# Substitutions in a helical minibinder against Bythopirellula FlgN

The starting design was a 73-residue minibinder with three helices, modelled against the FlgN protein of Bythopirellula. All structures and binding outcomes described here were computed, and none was measured experimentally.

Target sequence: MVGNRLPKQKSTFVTNLSTDKLADLVAKRHSCLVQLHKLGVRQSEYIATGEISLLLRLLSVKNQLIVALQSIEQQLAPFHDQNPEMRQWDSAEARENCSRQAAECKKLLDQVMGLECENEKKMTQRRDQIAQQLRTSQASASARRAYHAHHTRPQAKPVPLDGDSVSLGFSAHLDLQTGP

Starting binder sequence: MRLAKSWKALKEYVAALLALSAKKPSDGEELVKELEELVEEFEDEGDPEVVEAIKALLREIREFLESSHEKSS

Folding the sequences together gives this model.
Amino acid sequence: MVGNRLPKQKSTFVTNLSTDKLADLVAKRHSCLVQLHKLGVRQSEYIATGEISLLLRLLSVKNQLIVALQSIEQQLAPFHDQNPEMRQWDSAEARENCSRQAAECKKLLDQVMGLECENEKKMTQRRDQIAQQLRTSQASASARRAYHAHHTRPQAKPVPLDGDSVSLGFSAHLDLQTGP
Amino acid sequence: MRLAKSWKALKEYVAALLALSAKKPSDGEELVKELEELVEEFEDEGDPEVVEAIKALLREIREFLESSHEKSS
């Protein structure tokens, strides 16, 4: 603090009710939401391509934007108690521009929330698809190992391999049942 | 917006990718550095669930890098 600018206390009183502050906050909110929307689109692309590093960086940037948005919403809260018609705008153009940005913020928020939900589902779906691929691979590998362990003796009586090919993923189970 | 859900979903997705002969080992060291910075950023002030999810992911990436280093010669 540069000495006592004496009774300014700017940050507390000037920021609560002026239309300049309202317009500034709405513009910052709009910018955060535009960026969150772009990140949501990029996140979908990175999930599809498996770009792990980019996904982590993206979620970090998303955190920064969400923290900023929360701060902006806190600063906007006092304006919710105002009668919008009692506000004193510098011009009709200033009021109309702020109103337009506020309407865009509502639309962007809906889009951002929708993208967030979609991207969580996409990551879960991709996780499930990969898990299924791994289970199928592991089942096939286990069946081959069980078959080889069962036939480690000189090859006199292999389990009918052609019959076992009918039970691909279940060869380990069949081998256990035919243990003798 | 709930970042903890996003980090949890990411953790499970990354674990699956790593198990499937994971992508981008060359980006792994940069990723560890970024995750370490994120842990520092969130550890004292962040949601505990998010912090734990980031730490769990960091462990999985480090384990992946060790395995990839052994394979790559």

Helix 1 of the binder made most of the contacts. Trp7, Leu10, Val14 and Leu17 covered a hydrophobic surface that included target Ile52, Leu55, Leu56 and Leu59, while Ala16 and Leu20 reached target Ile130. Binder Ser6 hydrogen-bonded to target Glu116, Tyr13 hydrogen-bonded to the backbone of target Ile47, and Glu12 formed a salt bridge with target Arg127. Helix 2 lay along the target from Ile52 to Asn63, and helix 3 touched only target Leu56.

Each variant was built on the best design up to that point, called the template. Substitutions always refer to the binder.

## 1. Ala19 to Ile, Glu41 to Met

When introduced into the starting design, Ala19 to Ile and Glu41 to Met impaired predicted binding. Ala19 in helix 1 had grazed target Leu134, and Glu41 in helix 2 had grazed target Gln64. The variant had no reliable pose, and these marginal contacts did not explain the decline.

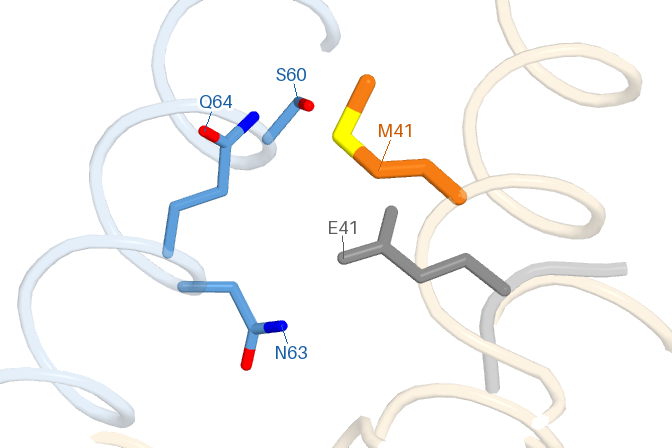
Glu41 to Met near target Ser60, Asn63 and Gln64, with the old side chain in gray, the new one in orange and target residues in blue. Each close-up shows one of several predicted models, with close polar atoms joined by dashes; only those that persist from model to model count as bonds in the text.

## 2. Leu10 to Glu, Glu30 to Trp, Glu41 to Thr

Against the template, the variant carrying Leu10 to Glu, Glu30 to Trp and Glu41 to Thr ranked lower for predicted binding. Its position on the target was uncertain. Leu10 had packed against target Leu55, Leu56, Leu59 and Met123, whereas the two helix 2 glutamates made little or no contact. Burying a charge in that hydrophobic patch was a plausible cause, though it was not tested alone.

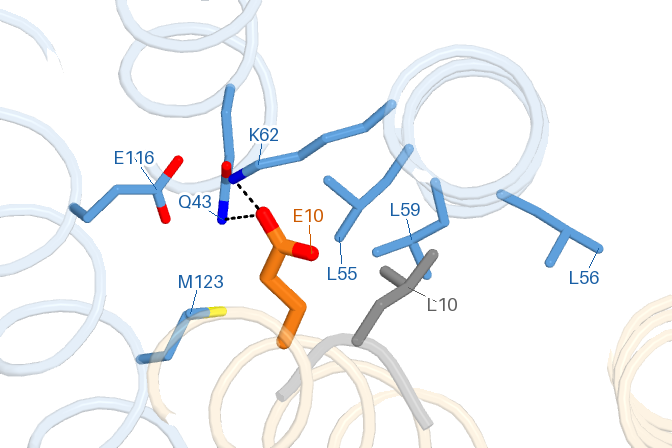
Leu10 to Glu among target Leu55, Leu56, Leu59 and Met123.

## 3. Glu12 to Asn, Phe42 to Tyr

The pairing of Glu12 to Asn with Phe42 to Tyr was predicted to destabilize binding. No dependable pose emerged. Neutral Asn could not reproduce the salt bridge to target Arg127, and Tyr added a hydroxyl to a helix 2 ring that had rested on target Asn63. Either change may have contributed.

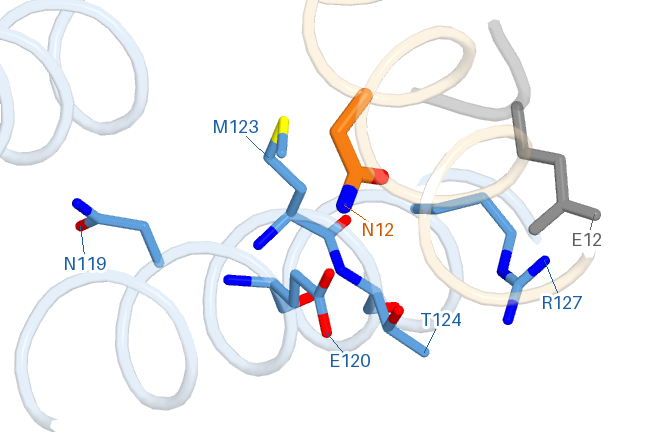
Glu12 to Asn near target Arg127 and Met123, with the variant laid onto the template's pose.

## 4. Ser6 to Gln

Introduced alone, Ser6 to Gln improved predicted binding. Ser6 had formed a hydrogen bond to target Glu116. In a shifted pose, Gln6 bonded to target Gln43 and the Glu116 backbone, and packed against target Leu59. The longer side chain apparently let its amide bridge two separate stretches of the target. This variant became the template.

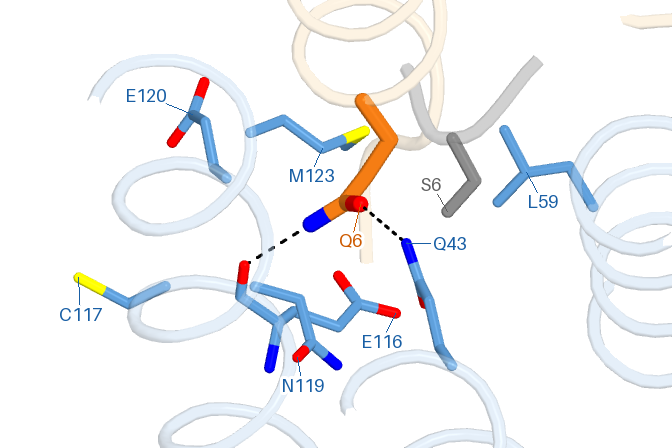
Ser6 to Gln with target Gln43, Leu59 and Glu116.

## 5. Leu17 to Ile, Asp27 to Leu

Compared with the template, the variant with Leu17 to Ile and Asp27 to Leu ranked far lower for computed binding. It could not be placed reliably. Leu17 had spanned target Ile52 and Ile130, and Ile, which branches closer to the backbone, may have fitted there less well. Asp27 had no steady target contact, but losing its charge could have affected helix 2.

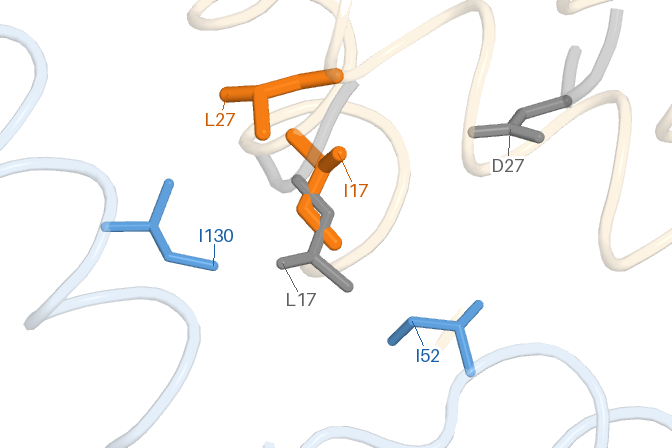
Leu17 to Ile and Asp27 to Leu, shown with target Ile52 and Ile130.

## 6. Lys24 to Asp, Leu65 to Ile

Lys24 to Asp together with Leu65 to Ile was strongly destabilizing for modelled binding. Neither Lys24, in a loop, nor Leu65, in helix 3, had consistently touched the target. The variant lacked a well-defined pose, and the contacts offered no explanation.

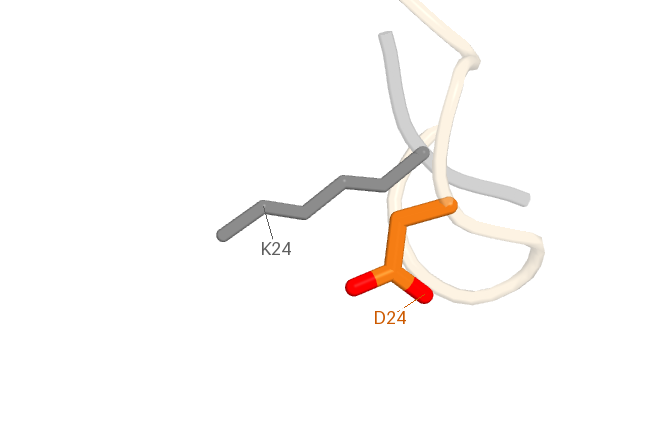
Lys24 to Asp, with the variant laid onto the template's pose and no target residue close enough to be drawn.

## 7. Val14 to Ile

On its own, Val14 to Ile severely impaired predicted binding. Val14 in helix 1 had packed against target Ile52, and with Ile in its place the binding mode became uncertain. Since only a methylene group was added, the site probably had little spare room.

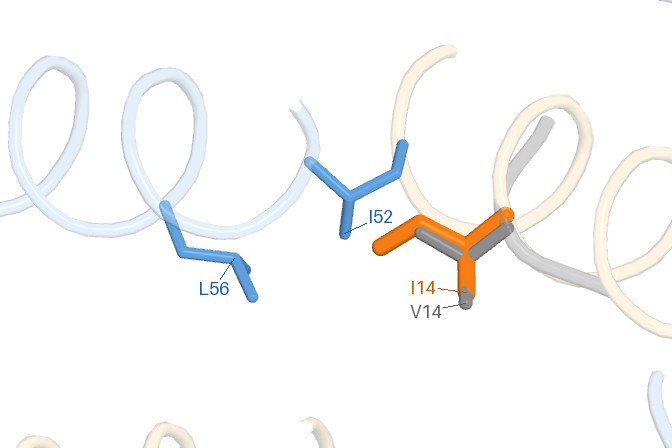
Val14 to Ile beside target Ile52 and Leu56.

## 8. Met1 to Leu, Lys5 to Arg, Lys24 to Asp

The variant combining Met1 to Leu, Lys5 to Arg and Lys24 to Asp ranked far below the template for predicted binding. No trustworthy pose was obtained. Met1 had contacted target Ile66 and Met113, and Lys5 had lain against target Glu120. Both replacements preserved chemical character. The charge reversal at position 24, shared with variant 6, was therefore a suspect despite lying outside the interface.

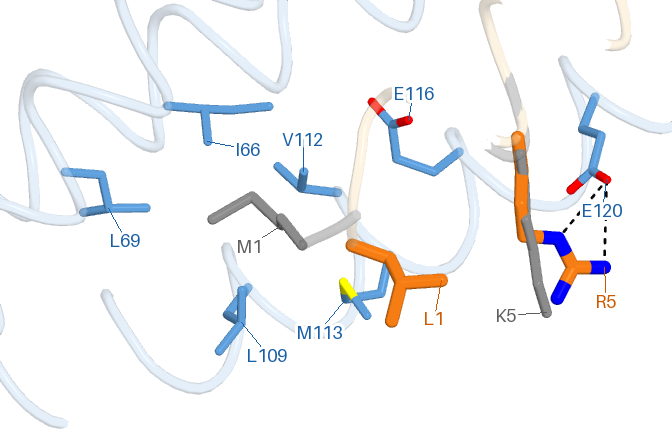
Met1 to Leu and Lys5 to Arg with target Ile66, Met113 and Glu120.

## 9. Trp7 to Tyr, Leu20 to Trp, Phe64 to Gln

The combination of Trp7 to Tyr, Leu20 to Trp and Phe64 to Gln was predicted to destabilize binding greatly. The pose was unresolved. Trp7 had covered target Leu56 and Leu59, Leu20 had met target Ile130, Gln133 and Leu134, and Phe64 had made no steady contact. A smaller ring at position 7, crowding at 20 or poorer helix 3 packing could each have been responsible.

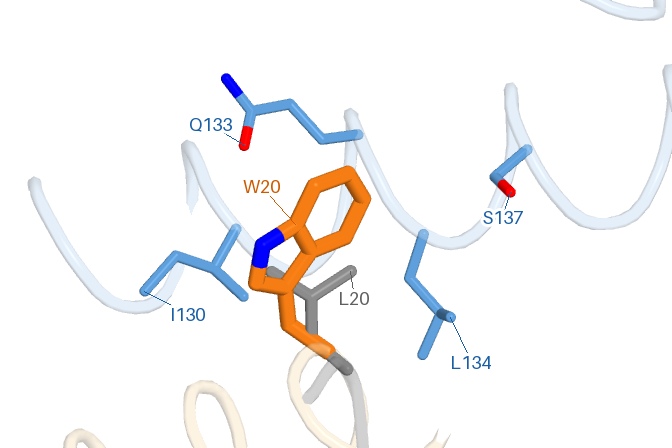
Leu20 to Trp near target Ile130, Gln133 and Leu134.

## 10. Leu17 to Phe, Leu38 to Met, Glu60 to Asn

When introduced together, Leu17 to Phe, Leu38 to Met and Glu60 to Asn impaired computed binding. Phe17 kept the contact with target Ile52 but lost Ile130. Met38 packed on target Leu56 and Ser60, which Leu38 had only skimmed, and Asn60 newly brushed target Phe170. As the pose shifted, binder Leu10 gained target Leu56 and Glu34 paired with target Arg57, but Gln6 left target Leu59. The losses along helix 1 may have outweighed the gains.

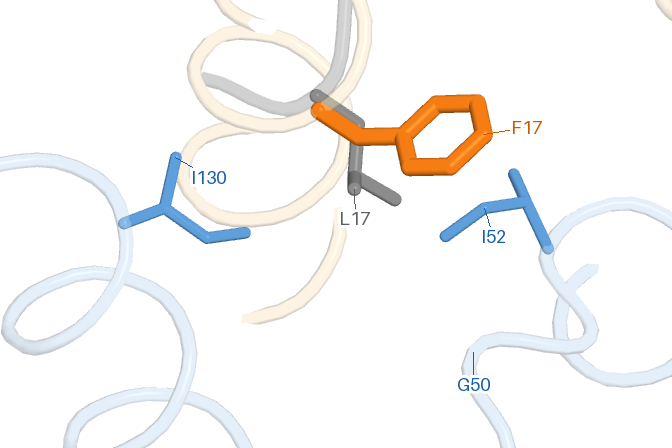
Leu17 to Phe with target Gly50, Ile52 and Ile130.

## 11. Val14 to Ile, Leu17 to Ile

Relative to the template, the variant with Val14 to Ile and Leu17 to Ile ranked lower for predicted binding. Both original residues had contacted target Ile52, and the variant found no reliable placement. This again suggested a shape-sensitive site, although the contacts did not explain why the decline was milder than with Val14 to Ile alone.

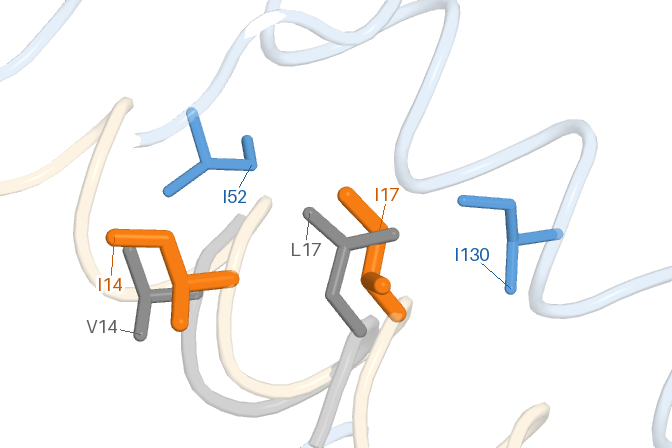
Val14 to Ile and Leu17 to Ile near target Ile52 and Ile130.

## 12. Met1 to Leu, Val32 to Phe, Ala53 to Phe

The set of Met1 to Leu, Val32 to Phe and Ala53 to Phe was predicted to stabilize binding. Leu1 retained target Ile66 and Met113, and position 32 stayed off the interface. Phe53 in helix 3 reached target Leu56, which Ala had not. The pose moved, with binder Trp7 gaining a hydrogen bond to target Asn63 and Leu10 gaining target Leu56. Gln6 lost its packing on target Leu59, and Tyr13 its packing on target Ile47 and Leu55. Better burial of Leu56 may have helped, but no substitution was isolated. All three were carried forward.

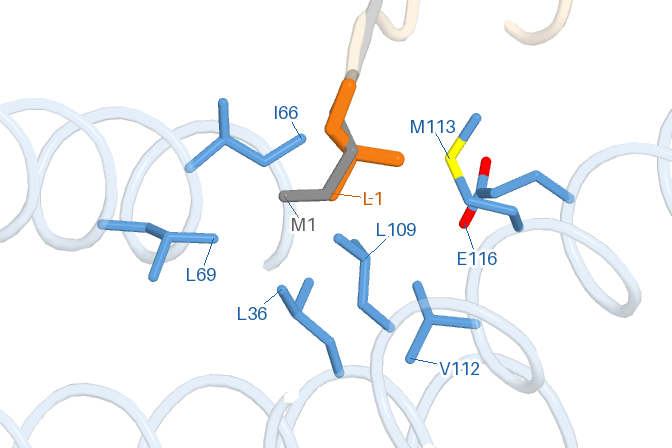
Met1 to Leu among target Ile66, Val112 and Met113.

## 13. Lys5 to Tyr, Glu34 to Ile

In the new template, Lys5 to Tyr and Glu34 to Ile sharply impaired predicted binding. The pose became uncertain. Lys5 had lain against target Glu120, while Glu34 in helix 2 had only grazed target Ser53. Removing a positive charge beside Glu120 was one possible cause.

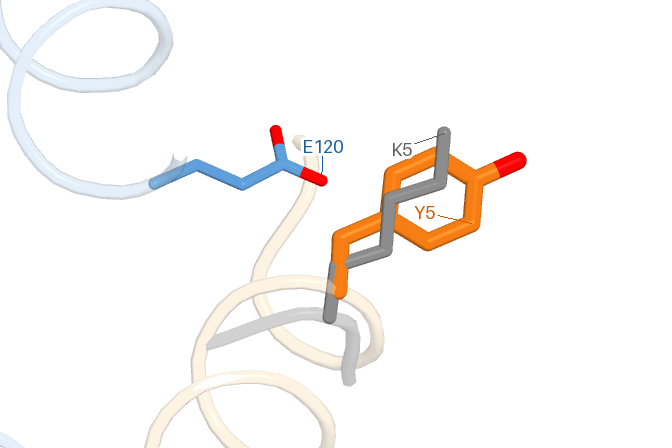
Lys5 to Tyr beside target Glu120.

## 14. Gln6 to Leu, Glu12 to Val

Set against the template, the variant with Gln6 to Leu and Glu12 to Val ranked much lower for modelled binding. It had no dependable pose. Leu could not supply Gln6's hydrogen bonds to target Gln43 and Glu116, nor could Val pair with target Arg127. The combined loss of these polar anchors probably mattered.

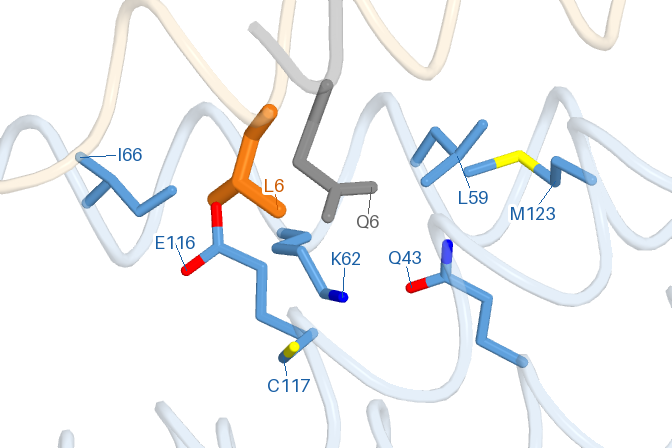
Gln6 to Leu near target Gln43, Leu59 and Glu116.

## 15. Lys5 to Arg, Lys23 to Asp

Lys5 to Arg with Lys23 to Asp was stabilizing for predicted binding. Arg5 kept a positive charge against target Glu120, and loop residue 23 still only skimmed target Ser137, so the contacts did not account for the gain. Both substitutions entered the template. It now held two of the three changes in variant 8, adding to the suspicion about Lys24 to Asp.

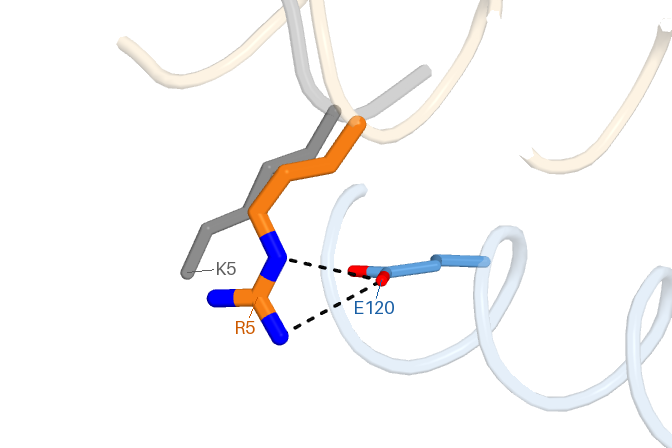
Lys5 to Arg beside target Glu120.

## 16. Leu1 to Met, Leu38 to Phe

Introducing Leu1 to Met and Leu38 to Phe greatly impaired computed binding. Met1 added target Val112 to its contacts, and Phe38 touched target Leu56 and Arg57, as Leu had. However, the pose shifted. Binder Trp7 lost its hydrogen bond to target Asn63, Tyr13 lost its bond to the target Ile47 backbone, and Phe42 left target Arg57. The bulkier ring may have displaced the binder, although its effect was not separated from that of Met1.

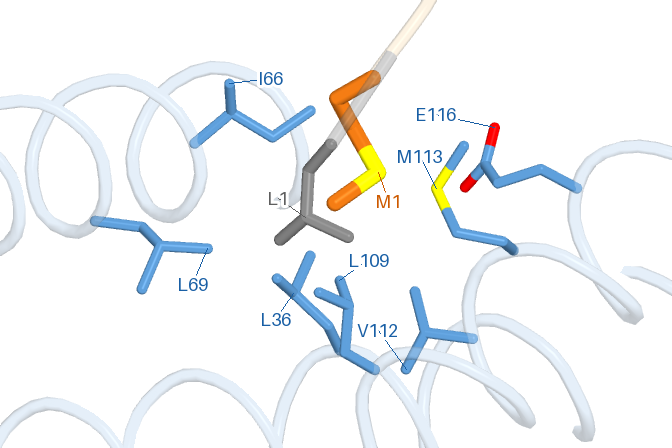
Leu1 to Met among target Ile66, Val112 and Met113.

## 17. Leu10 to Phe, Ala15 to Phe

The variant with Leu10 to Phe and Ala15 to Phe ranked above the template for predicted binding. Phe10 kept target Leu55, Leu56 and Leu59 and exchanged Met123 for Ile52, while position 15 switched from target Phe170 to His150. In the altered pose, binder Leu1, Leu3 and Trp7 gained target Leu168, Leu161 and Ser60, respectively. Contacts of binder Tyr13, Leu20 and Leu38 with target Ile130, Leu134 and Leu56, respectively, were lost. The rings may have filled hydrophobic space more fully, though their contributions were not separated. Both were retained.

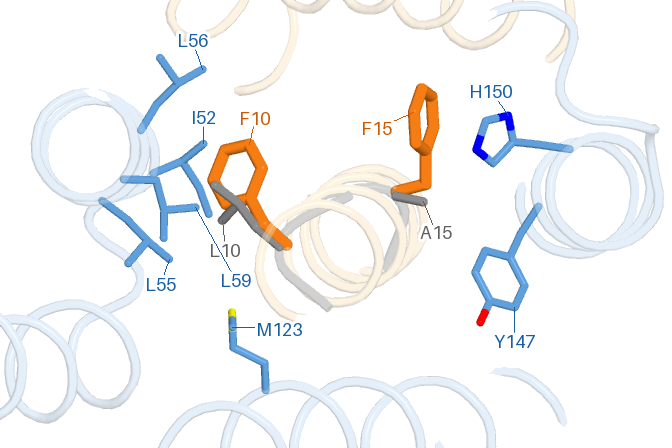
Leu10 to Phe and Ala15 to Phe with target Ile52, Leu55, Leu56, Leu59 and His150, the old binder being laid onto the new pose.

## The resulting design

Variant 17 was the best design, ranking far above the start for predicted binding, with a confidently modelled interface. It carried Met1 to Leu, Lys5 to Arg, Ser6 to Gln, Leu10 to Phe, Ala15 to Phe, Lys23 to Asp, Val32 to Phe and Ala53 to Phe.

Final binder sequence: LRLARQWKAFKEYVFALLALSADKPSDGEELFKELEELVEEFEDEGDPEVVEFIKALLREIREFLESSHEKSS

Helix 3 now engaged the target's C-terminal region. Binder Phe53 packed on target Val159 and Pro160, Phe64 lay on target Ala146 and Tyr147, and Glu52 and Glu63 formed salt bridges with target Lys157 and Arg153, respectively.

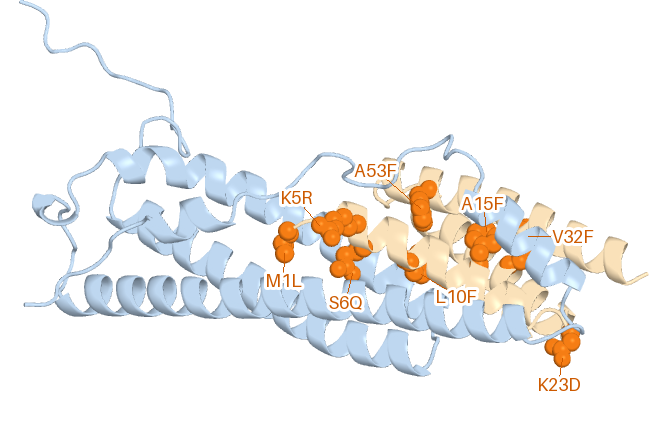
The final complex, with the target in pale blue, the binder in pale orange and side chains differing from the start as orange spheres.

## What the predictions favored

The predictions favored a closely fitted hydrophobic face on helix 1, with binder Trp7, Phe10, Val14 and Leu17 covering target Ile52, Leu55, Leu56 and Leu59. Small nonpolar residues at binder positions 1 and 3, both Leu, covered target Ile66. The best design also had aromatic rings at positions 15 and 53 and kept Leu20 against target Ile130.

Polar anchors flanked this face. Gln6 bonded to target Gln43 and Glu116, Trp7 to target Asn63 and Tyr13 to the target Ile47 backbone. A positive residue at position 5 faced target Glu120, and a negative one at 12 faced target Arg127.

The clearest change to avoid was Ile at position 14, which lowered predicted binding by itself. Variants with a charge at 10, Ile or Phe at 17, Met or Phe at 38, Asp at 24, or nonpolar or neutral replacements for the anchors at 5, 6 and 12 were also disfavored, though always alongside other substitutions.